A tryptophan on a β-strand is the landmark of this site on the bacterial molybdopterin synthase catalytic subunit. Around it lie a second tryptophan, a glutamate, and helices bearing methionine and phenylalanine. All structures and binding outcomes here are predictions from modeled complexes, not measurements.

Target: MFEITERPIAVDQMIKAVEHEGNGAVVTFLGVVRAHSKGKAVRYLEYEAYAEMAVPKLSEIGQEIHQRWGLERVAIVHRVGHLEIGETAVAIAVGSPHRSEAFEACHYAIDRIKSFVPVWKKEVWEDGEVWVGREGG

Starting design, a 91-residue minibinder: MIKKLKAKALKDPNVTAEFEFDEDNKYLKATLFFPEDGERIVVKAGDEKYTVFQQRDVEEYKDGKLHKFFAFRVEKDGKVRYAAFDVLLEQ

Structure prediction before any mutation:
Amino acid sequence: MFEITERPIAVDQMIKAVEHEGNGAVVTFLGVVRAHSKGKAVRYLEYEAYAEMAVPKLSEIGQEIHQRWGLERVAIVHRVGHLEIGETAVAIAVGSPHRSEAFEACHYAIDRIKSFVPVWKKEVWEDGEVWVGREGG
Amino acid sequence: MIKKLKAKALKDPNVTAEFEFDEDNKYLKATLFFPEDGERIVVKAGDEKYTVFQQRDVEEYKDGKLHKFFAFRVEKDGKVRYAAFDVLLEQ
Repeated sequence: MFEITERPIAVDQMIKAVEHEGNGAVVTFLGVVRAHSKGKAVRYLEYEAYAEMAVPKLSEIGQEIHQRWGLERVAIVHRVGHLEIGETAVAIAVGSPHRSEAFEACHYAIDRIKSFVPVWKKEVWEDGEVWVGREGG
Repeated sequence: MIKKLKAKALKDPNVTAEFEFDEDNKYLKATLFFPEDGERIVVKAGDEKYTVFQQRDVEEYKDGKLHKFFAFRVEKDGKVRYAAFDVLLEQ
């Protein structure tokens, strides 16, 4: 499961999608909209993606994880559009026989998303707005 | 010395760019050409007005050669365009 969506992320469905009787661990990462960024009060975020490229890039991250750790149970979903404080912008689920690989692969996935997947974030504040460039959190 | 490299967009080879890098392979600018409009759009490093730039990791395992991935979001006259490039920096 590798998706760009305008809908709220169904994290429970992602965990279900990575279930396997051989798993000894499932690790999830949730990137959540914070109320403050660098000392400024954030009203909301707006995400955009080049979805035609972003979806293949998410799948490629899954393939990289398979190559490095032998793991096949990976799901990544990134939400786009208008997100309120507390909403989940990105979710990752990794199923693995052992916890060490699950944590390592999950950490790799989020770092790769920030450097490799064409997603842009706009932070909207009380007194202005700014596009946060690459590696926006 | 400024390096100039040409590339075709990954999803539409008719969309092209000329990239400029410094001698340390640091991105300086790209001149994007969208043939449907006949316009050239210049995106300089740090220019947030028209585009957002993303860079891949410097090492690319695919063929043992150094690549950088760039994705651009260009908004002009209320129209948004996307283009992405995989630029070969070293052979």

The landmark is target W120. Mutations always refer to the binder, and each round is compared with the working design, the best so far.

## Round 1

With K11L, R56L and H67Q, the modeled complex seems more tightly bound. Loop residue 11 keeps target E52 and M53 and adds Y50, a plausible home for leucine. Strand residue 56 moves from grazing target S115 and F116 to packing on R134, while 67 makes no steady contact either way. All three enter the working design.

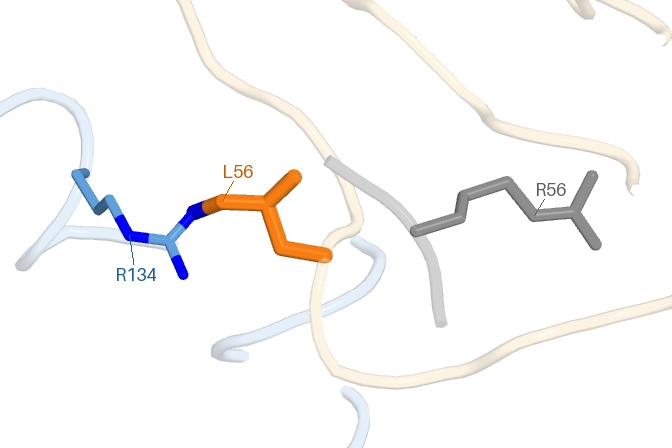
R56L near target R134, with the old binder laid onto the new pose; close-ups show old side chains gray, new ones orange and target residues blue. In every panel, a dashed line is a polar contact in that particular model; some don't hold up in repeat predictions, and the text doesn't count them.

## Round 2

What happens to predicted binding with F53Y and R73L is that it drops sharply. Binder F53 trades its broad packing across target K114 to W120 for a backbone hydrogen bond to R134. At strand position 73, leucine still touches target E48, W120 and W131 but cannot form arginine's salt bridge to E48.

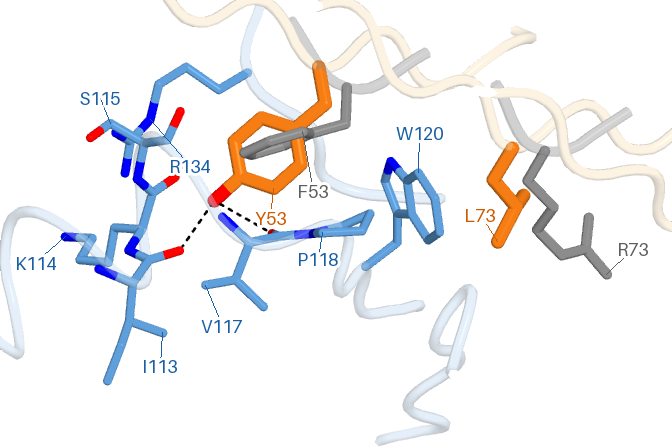
F53Y and R73L, with target residues including P118, W120 and R134.

## Round 3

If A71F, F72R and R73M are introduced, the predicted verdict is severe impairment. No reliable pose emerges. Phenylalanine may crowd the spot where binder A71 meets target P118 and W120, and methionine lacks a charge for target E48. Binder F72 only grazes W120 beforehand.

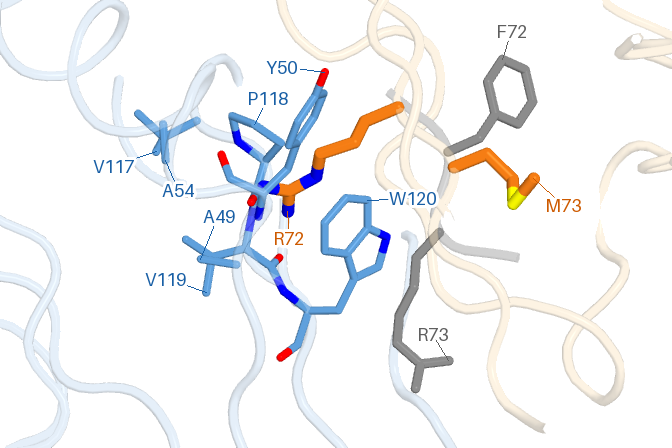
F72R and R73M laid onto the earlier pose, with target residues including Y50, P118 and W120.

## Round 4

With F53Y and Q55M, the modeled complex seems about as tightly bound. Tyrosine makes no steady contact, and residue 55 leaves target F116 to brush W120. The pose shifts, however, and binder Q54 and L56 find new packing that may compensate. Neither mutation is kept, but tolerance of F53Y here casts suspicion on R73L in round 2.

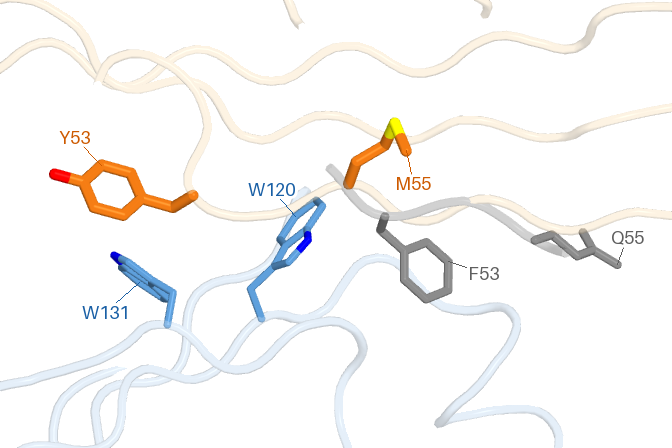
F53Y and Q55M near target W120 and W131, with the old binder laid onto the new pose.

## Round 5

Predicted binding with E60D, F69Y and Y82V goes far down. All three sit on strands, and the pose shifts. The shorter aspartate loses the salt bridge to target R112. Residue 69 keeps target K57 but loses M53 and P118, and valine gives up Y82's hydrogen bond to target E48 and packing on A49.

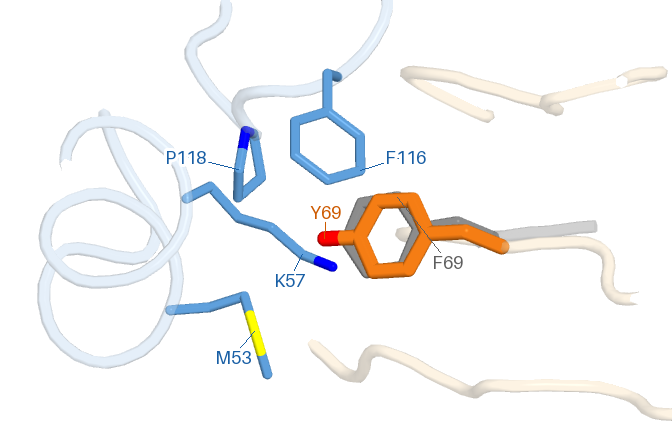
F69Y with target M53, K57, F116 and P118.

## Round 6

If L56Y, R73E and Y82F are introduced, the forecast is major impairment. The model cannot place the binder confidently. Tyrosine enlarges the residue facing target R134, but the likelier trouble is at target E48: R73E offers it a like charge, and Y82F removes its hydrogen-bonding hydroxyl partner.

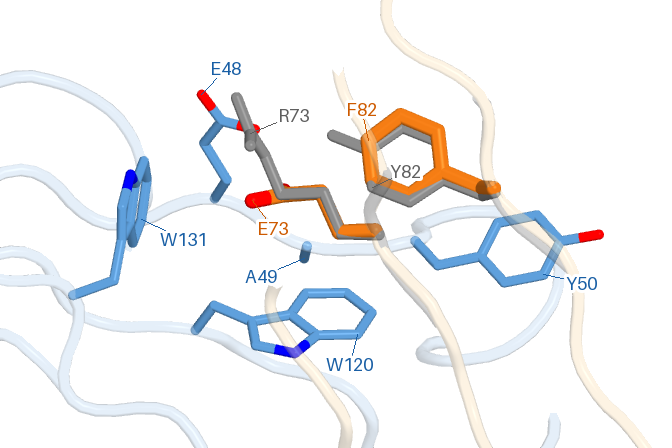
Y82F and R73E laid onto the earlier pose, with target E48, A49, Y50, W120 and W131.

## Round 7

With F69A and R73K, the modeled complex seems much more loosely bound. Alanine leaves target M53 and P118 and scarcely reaches K57. Lysine preserves the bridge to target E48 and contact with W120 but loses W131, perhaps for want of arginine's flat guanidinium group. Keeping the charge is not enough in this pair.

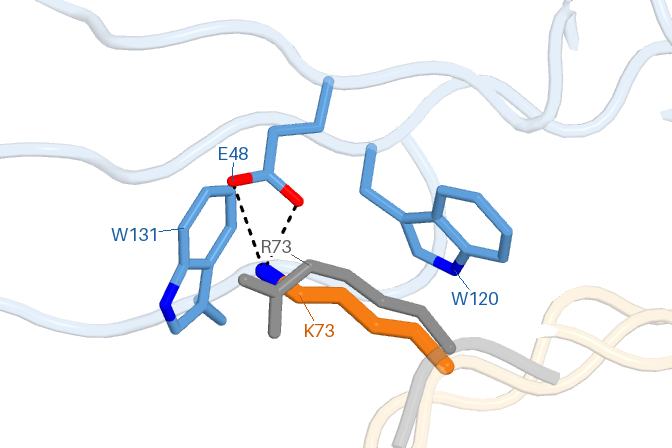
R73K with target E48, W120 and W131.

## Round 8

With L11F and F72P, expected binding falls steeply. Phenylalanine keeps target E52 and M53 but loses Y50. Residue 72 just brushes target W120 before and after, so contacts explain little there. Proline lacks a backbone NH and may disrupt the binder's sheet.

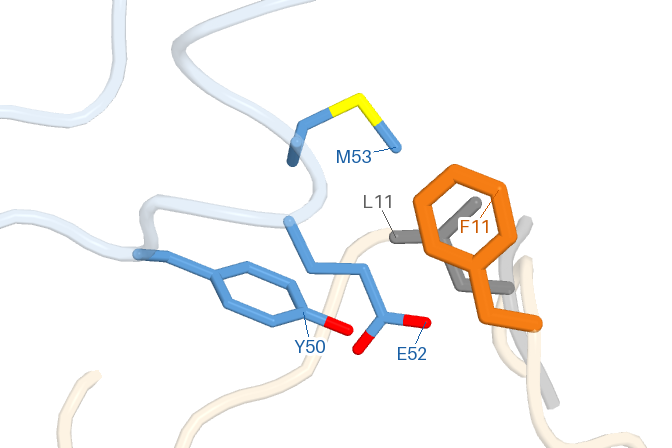
L11F with target Y50, E52 and M53.

## Round 9

If D57T and F69Y are introduced, the predicted result is impairment. Strand residue 57 loses its salt bridge to target R134, and binder E60 loses its own to R112. Tyrosine at 69 retains target K57 and gains F116 but again leaves M53 and P118, suggesting its hydroxyl suits that nonpolar patch poorly.

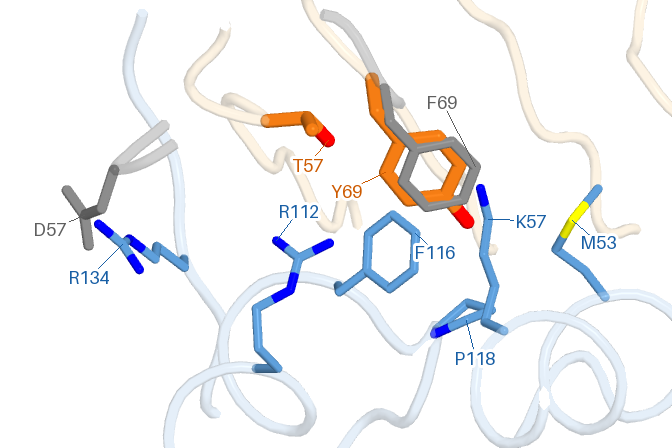
F69Y and D57T, with target residues including M53, K57, F116 and R134.

## Round 10

With D57L and A83P, the modeled complex seems far more loosely bound. Leucine exchanges the bridge to target R134 for packing on F116, and residue 83 loses its faint touch on target Y50. Neighboring binder Y82 also loses target A49, and binder E60's bridge goes, so a proline-distorted strand is a reasonable suspect.

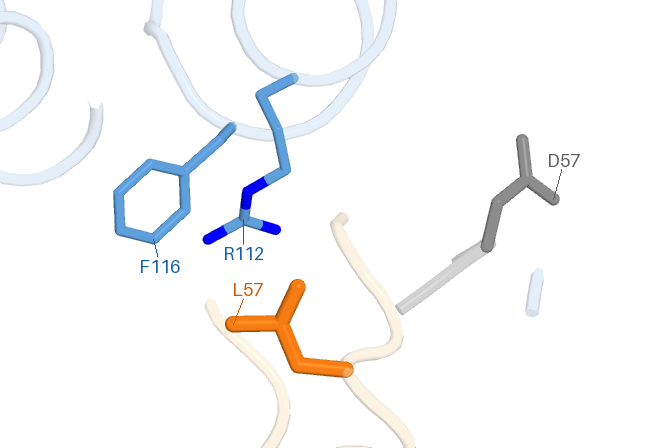
D57L near target R112 and F116, with the old binder laid onto the new pose.

## Round 11

Under T51P and F53I, predicted binding goes up. This proline sits in a loop, where rigidity is often easier to accommodate. Residue 51 goes from packing on target W120 to a backbone hydrogen bond with it, plus packing on W131, V132 and G133. Isoleucine narrows residue 53's contacts to target F116 and W120, while binder V58 reaches R112. Both mutations are carried forward.

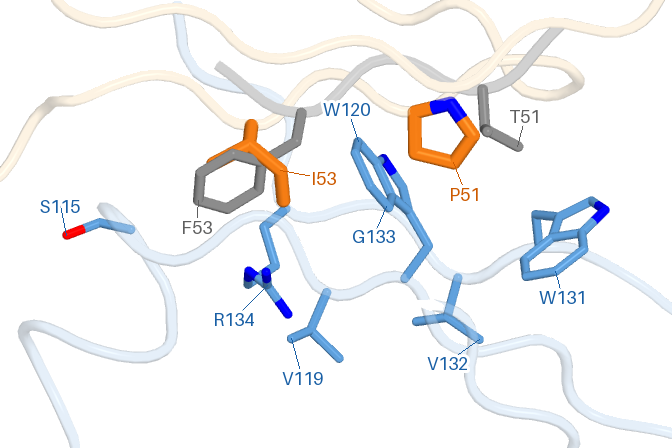
F53I and T51P, with target residues including W120, W131, V132 and G133.

## Round 12

If V52I, Q54I and D57K are introduced, the computed verdict is impairment. Residue 52 loses its light touch on target E135, and 54 moves from grazing S115 to packing on W120. Lysine forfeits D57's current salt bridge to target R112 and hydrogen bond to S115. The pose shifts, costing binder P51 its hydrogen bond.

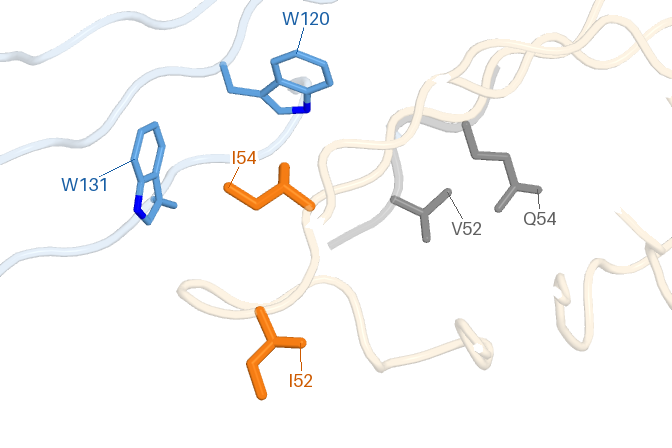
Q54I and V52I near target W120 and W131, with the old binder laid onto the new pose.

## Round 13

With K44H, V52Y and F69G, the modeled complex seems much looser. Residue 44 has no steady contact either way, and tyrosine at 52 only skims the target as the pose shifts. Glycine abandons all of F69's packing on target M53, K57 and F116, probably the main cost.

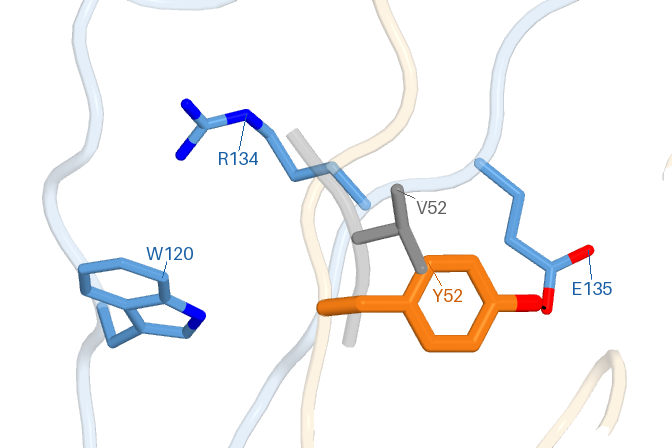
V52Y with target W120, R134 and E135.

## Round 14

What L11E and I53L do to predicted binding is lower it greatly. Glutamate keeps residue 11's packing and hydrogen-bonds to target Y50, but sits near the like charge of target E52. Leucine at 53 leaves target F116 for P118, V119 and R134, retaining W120, while binder P51 loses V132 and G133. Repulsion and repacking could both contribute.

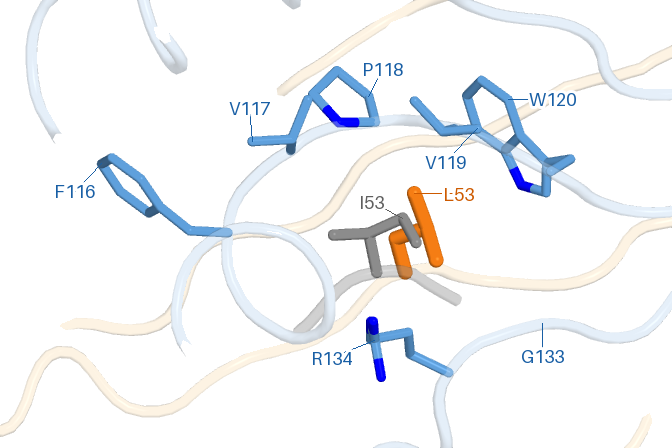
I53L with target residues including F116, P118, V119 and W120.

## Round 15

If K49G and Q55M are introduced, the outlook is impaired binding. Residue 49 stops brushing target W131, and 55 loses F116. Binder P51 also loses its hydrogen bond and some packing, possibly because glycine loosens the loop.

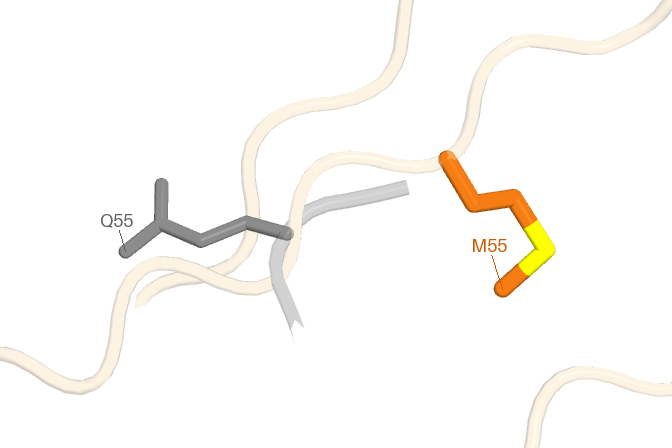
Q55M, with the old binder laid onto the new pose and no target residue close enough to draw.

## Round 16

With V52N and D57I, the modeled complex seems more tightly bound. Neither new side chain steadily touches the target, and D57's bonds to target R112 and S115 vanish, so their contacts do not explain the gain. The pose shifts: binder P51's backbone hydrogen bond moves to target W131, and binder Q54 packs on both tryptophans. Both mutations join the working design.

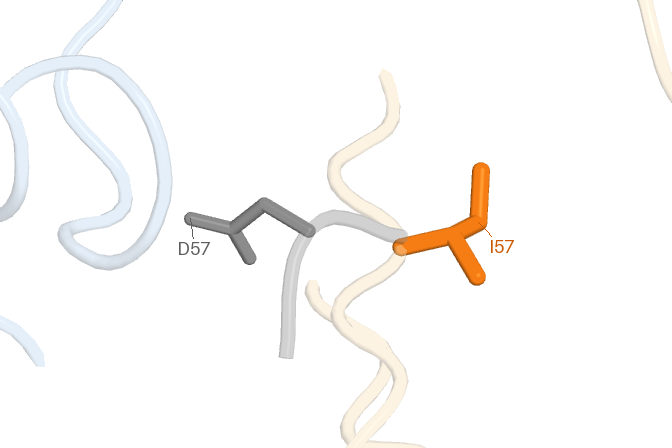
D57I, with the old binder laid onto the new pose and no target residue within drawing range.

## Round 17

Predicted binding with P51Y, Q55R and F69N goes down heavily. Residue 51 loses its hydrogen bond to target W131, and the small, polar asparagine loses target M53 and K57. Arginine at 55 goes from grazing target W120 to hydrogen-bonding K114's backbone, apparently too little compensation.

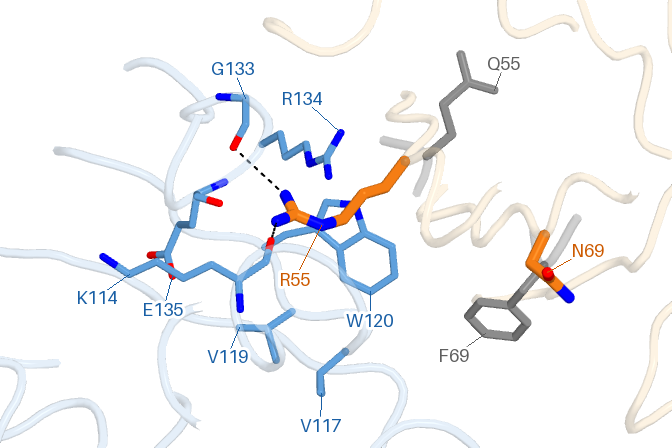
Q55R and F69N, with target residues including K114, V117 and W120.

## Round 18

If L10Y and V58Q are introduced, the prediction is strong impairment. Loop residue 10 still packs on target M53, and strand residue 58 keeps target F116 while adding S115. The contacts do not account for so large a loss.

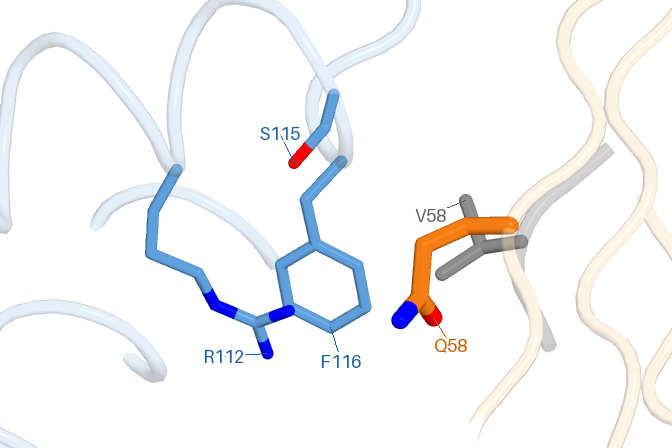
V58Q with target R112, S115 and F116.

## Round 19

With Q54R and L56K, the modeled complex seems more loosely bound. Arginine keeps target W120 but loses W131. Lysine hydrogen-bonds to the backbone of target K114 and V117 but surrenders leucine's packing on F116 and R134, and binder P51's hydrogen bond disappears. The new polar bonds seem not to repay these losses.

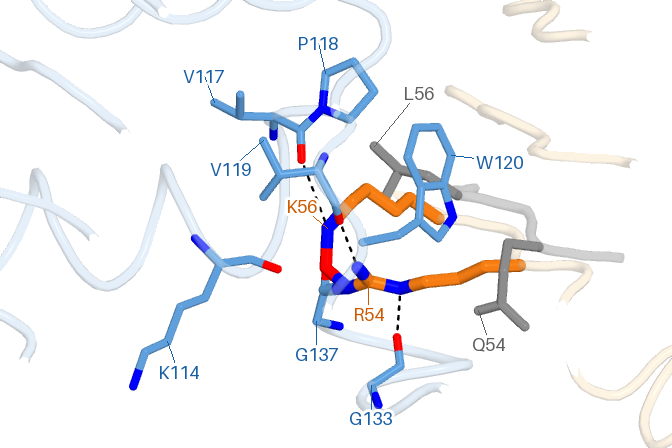
L56K and Q54R, with target residues including K114, V117, P118 and W120.

## What this target wants

The best design comes from round 16 and carries K11L, T51P, V52N, F53I, R56L, D57I and H67Q. It has a confidently modeled interface and is predicted to bind far better than the start.

Final design: MIKKLKAKALLDPNVTAEFEFDEDNKYLKATLFFPEDGERIVVKAGDEKYPNIQQLIVEEYKDGKLQKFFAFRVEKDGKVRYAAFDVLLEQ

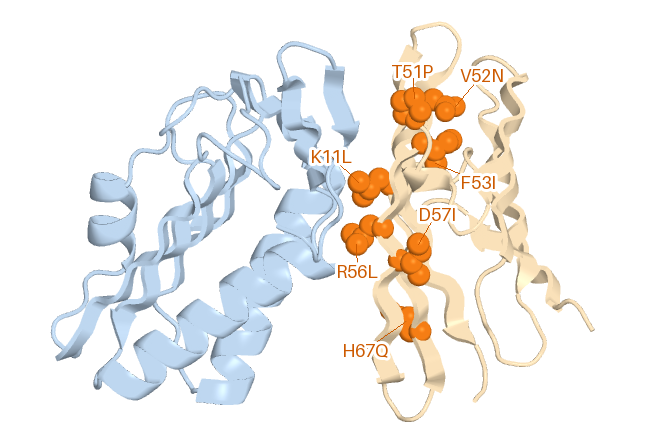
The whole final complex, with the target pale blue, the binder pale orange and side chains that differ from the start as orange spheres.

Mutations always came in groups, so preferences at single positions are inferences. Around target E48 and the tryptophans, the predictions favor binder R73 and Y82, which each pair a bond to E48 with packing on W120. Binder Q54 lies against both tryptophans, and P51 makes a backbone hydrogen bond to W131.

Elsewhere they favor nonpolar side chains. Binder L10, L11, F69 and A84 cover target M53, with L11 and A84 also meeting Y50. Binder L56, V58 and A71 cover the stretch from target F116 to P118. Binder E60 bridges to target R112, despite lying near target E64, whereas D57's salt bridge appears dispensable.

The predictions disfavor replacing binder R73 or Y82, making F69 smaller or more polar, placing an acid beside target E48 or E52, and putting proline in the binder's strands at 72 or 83.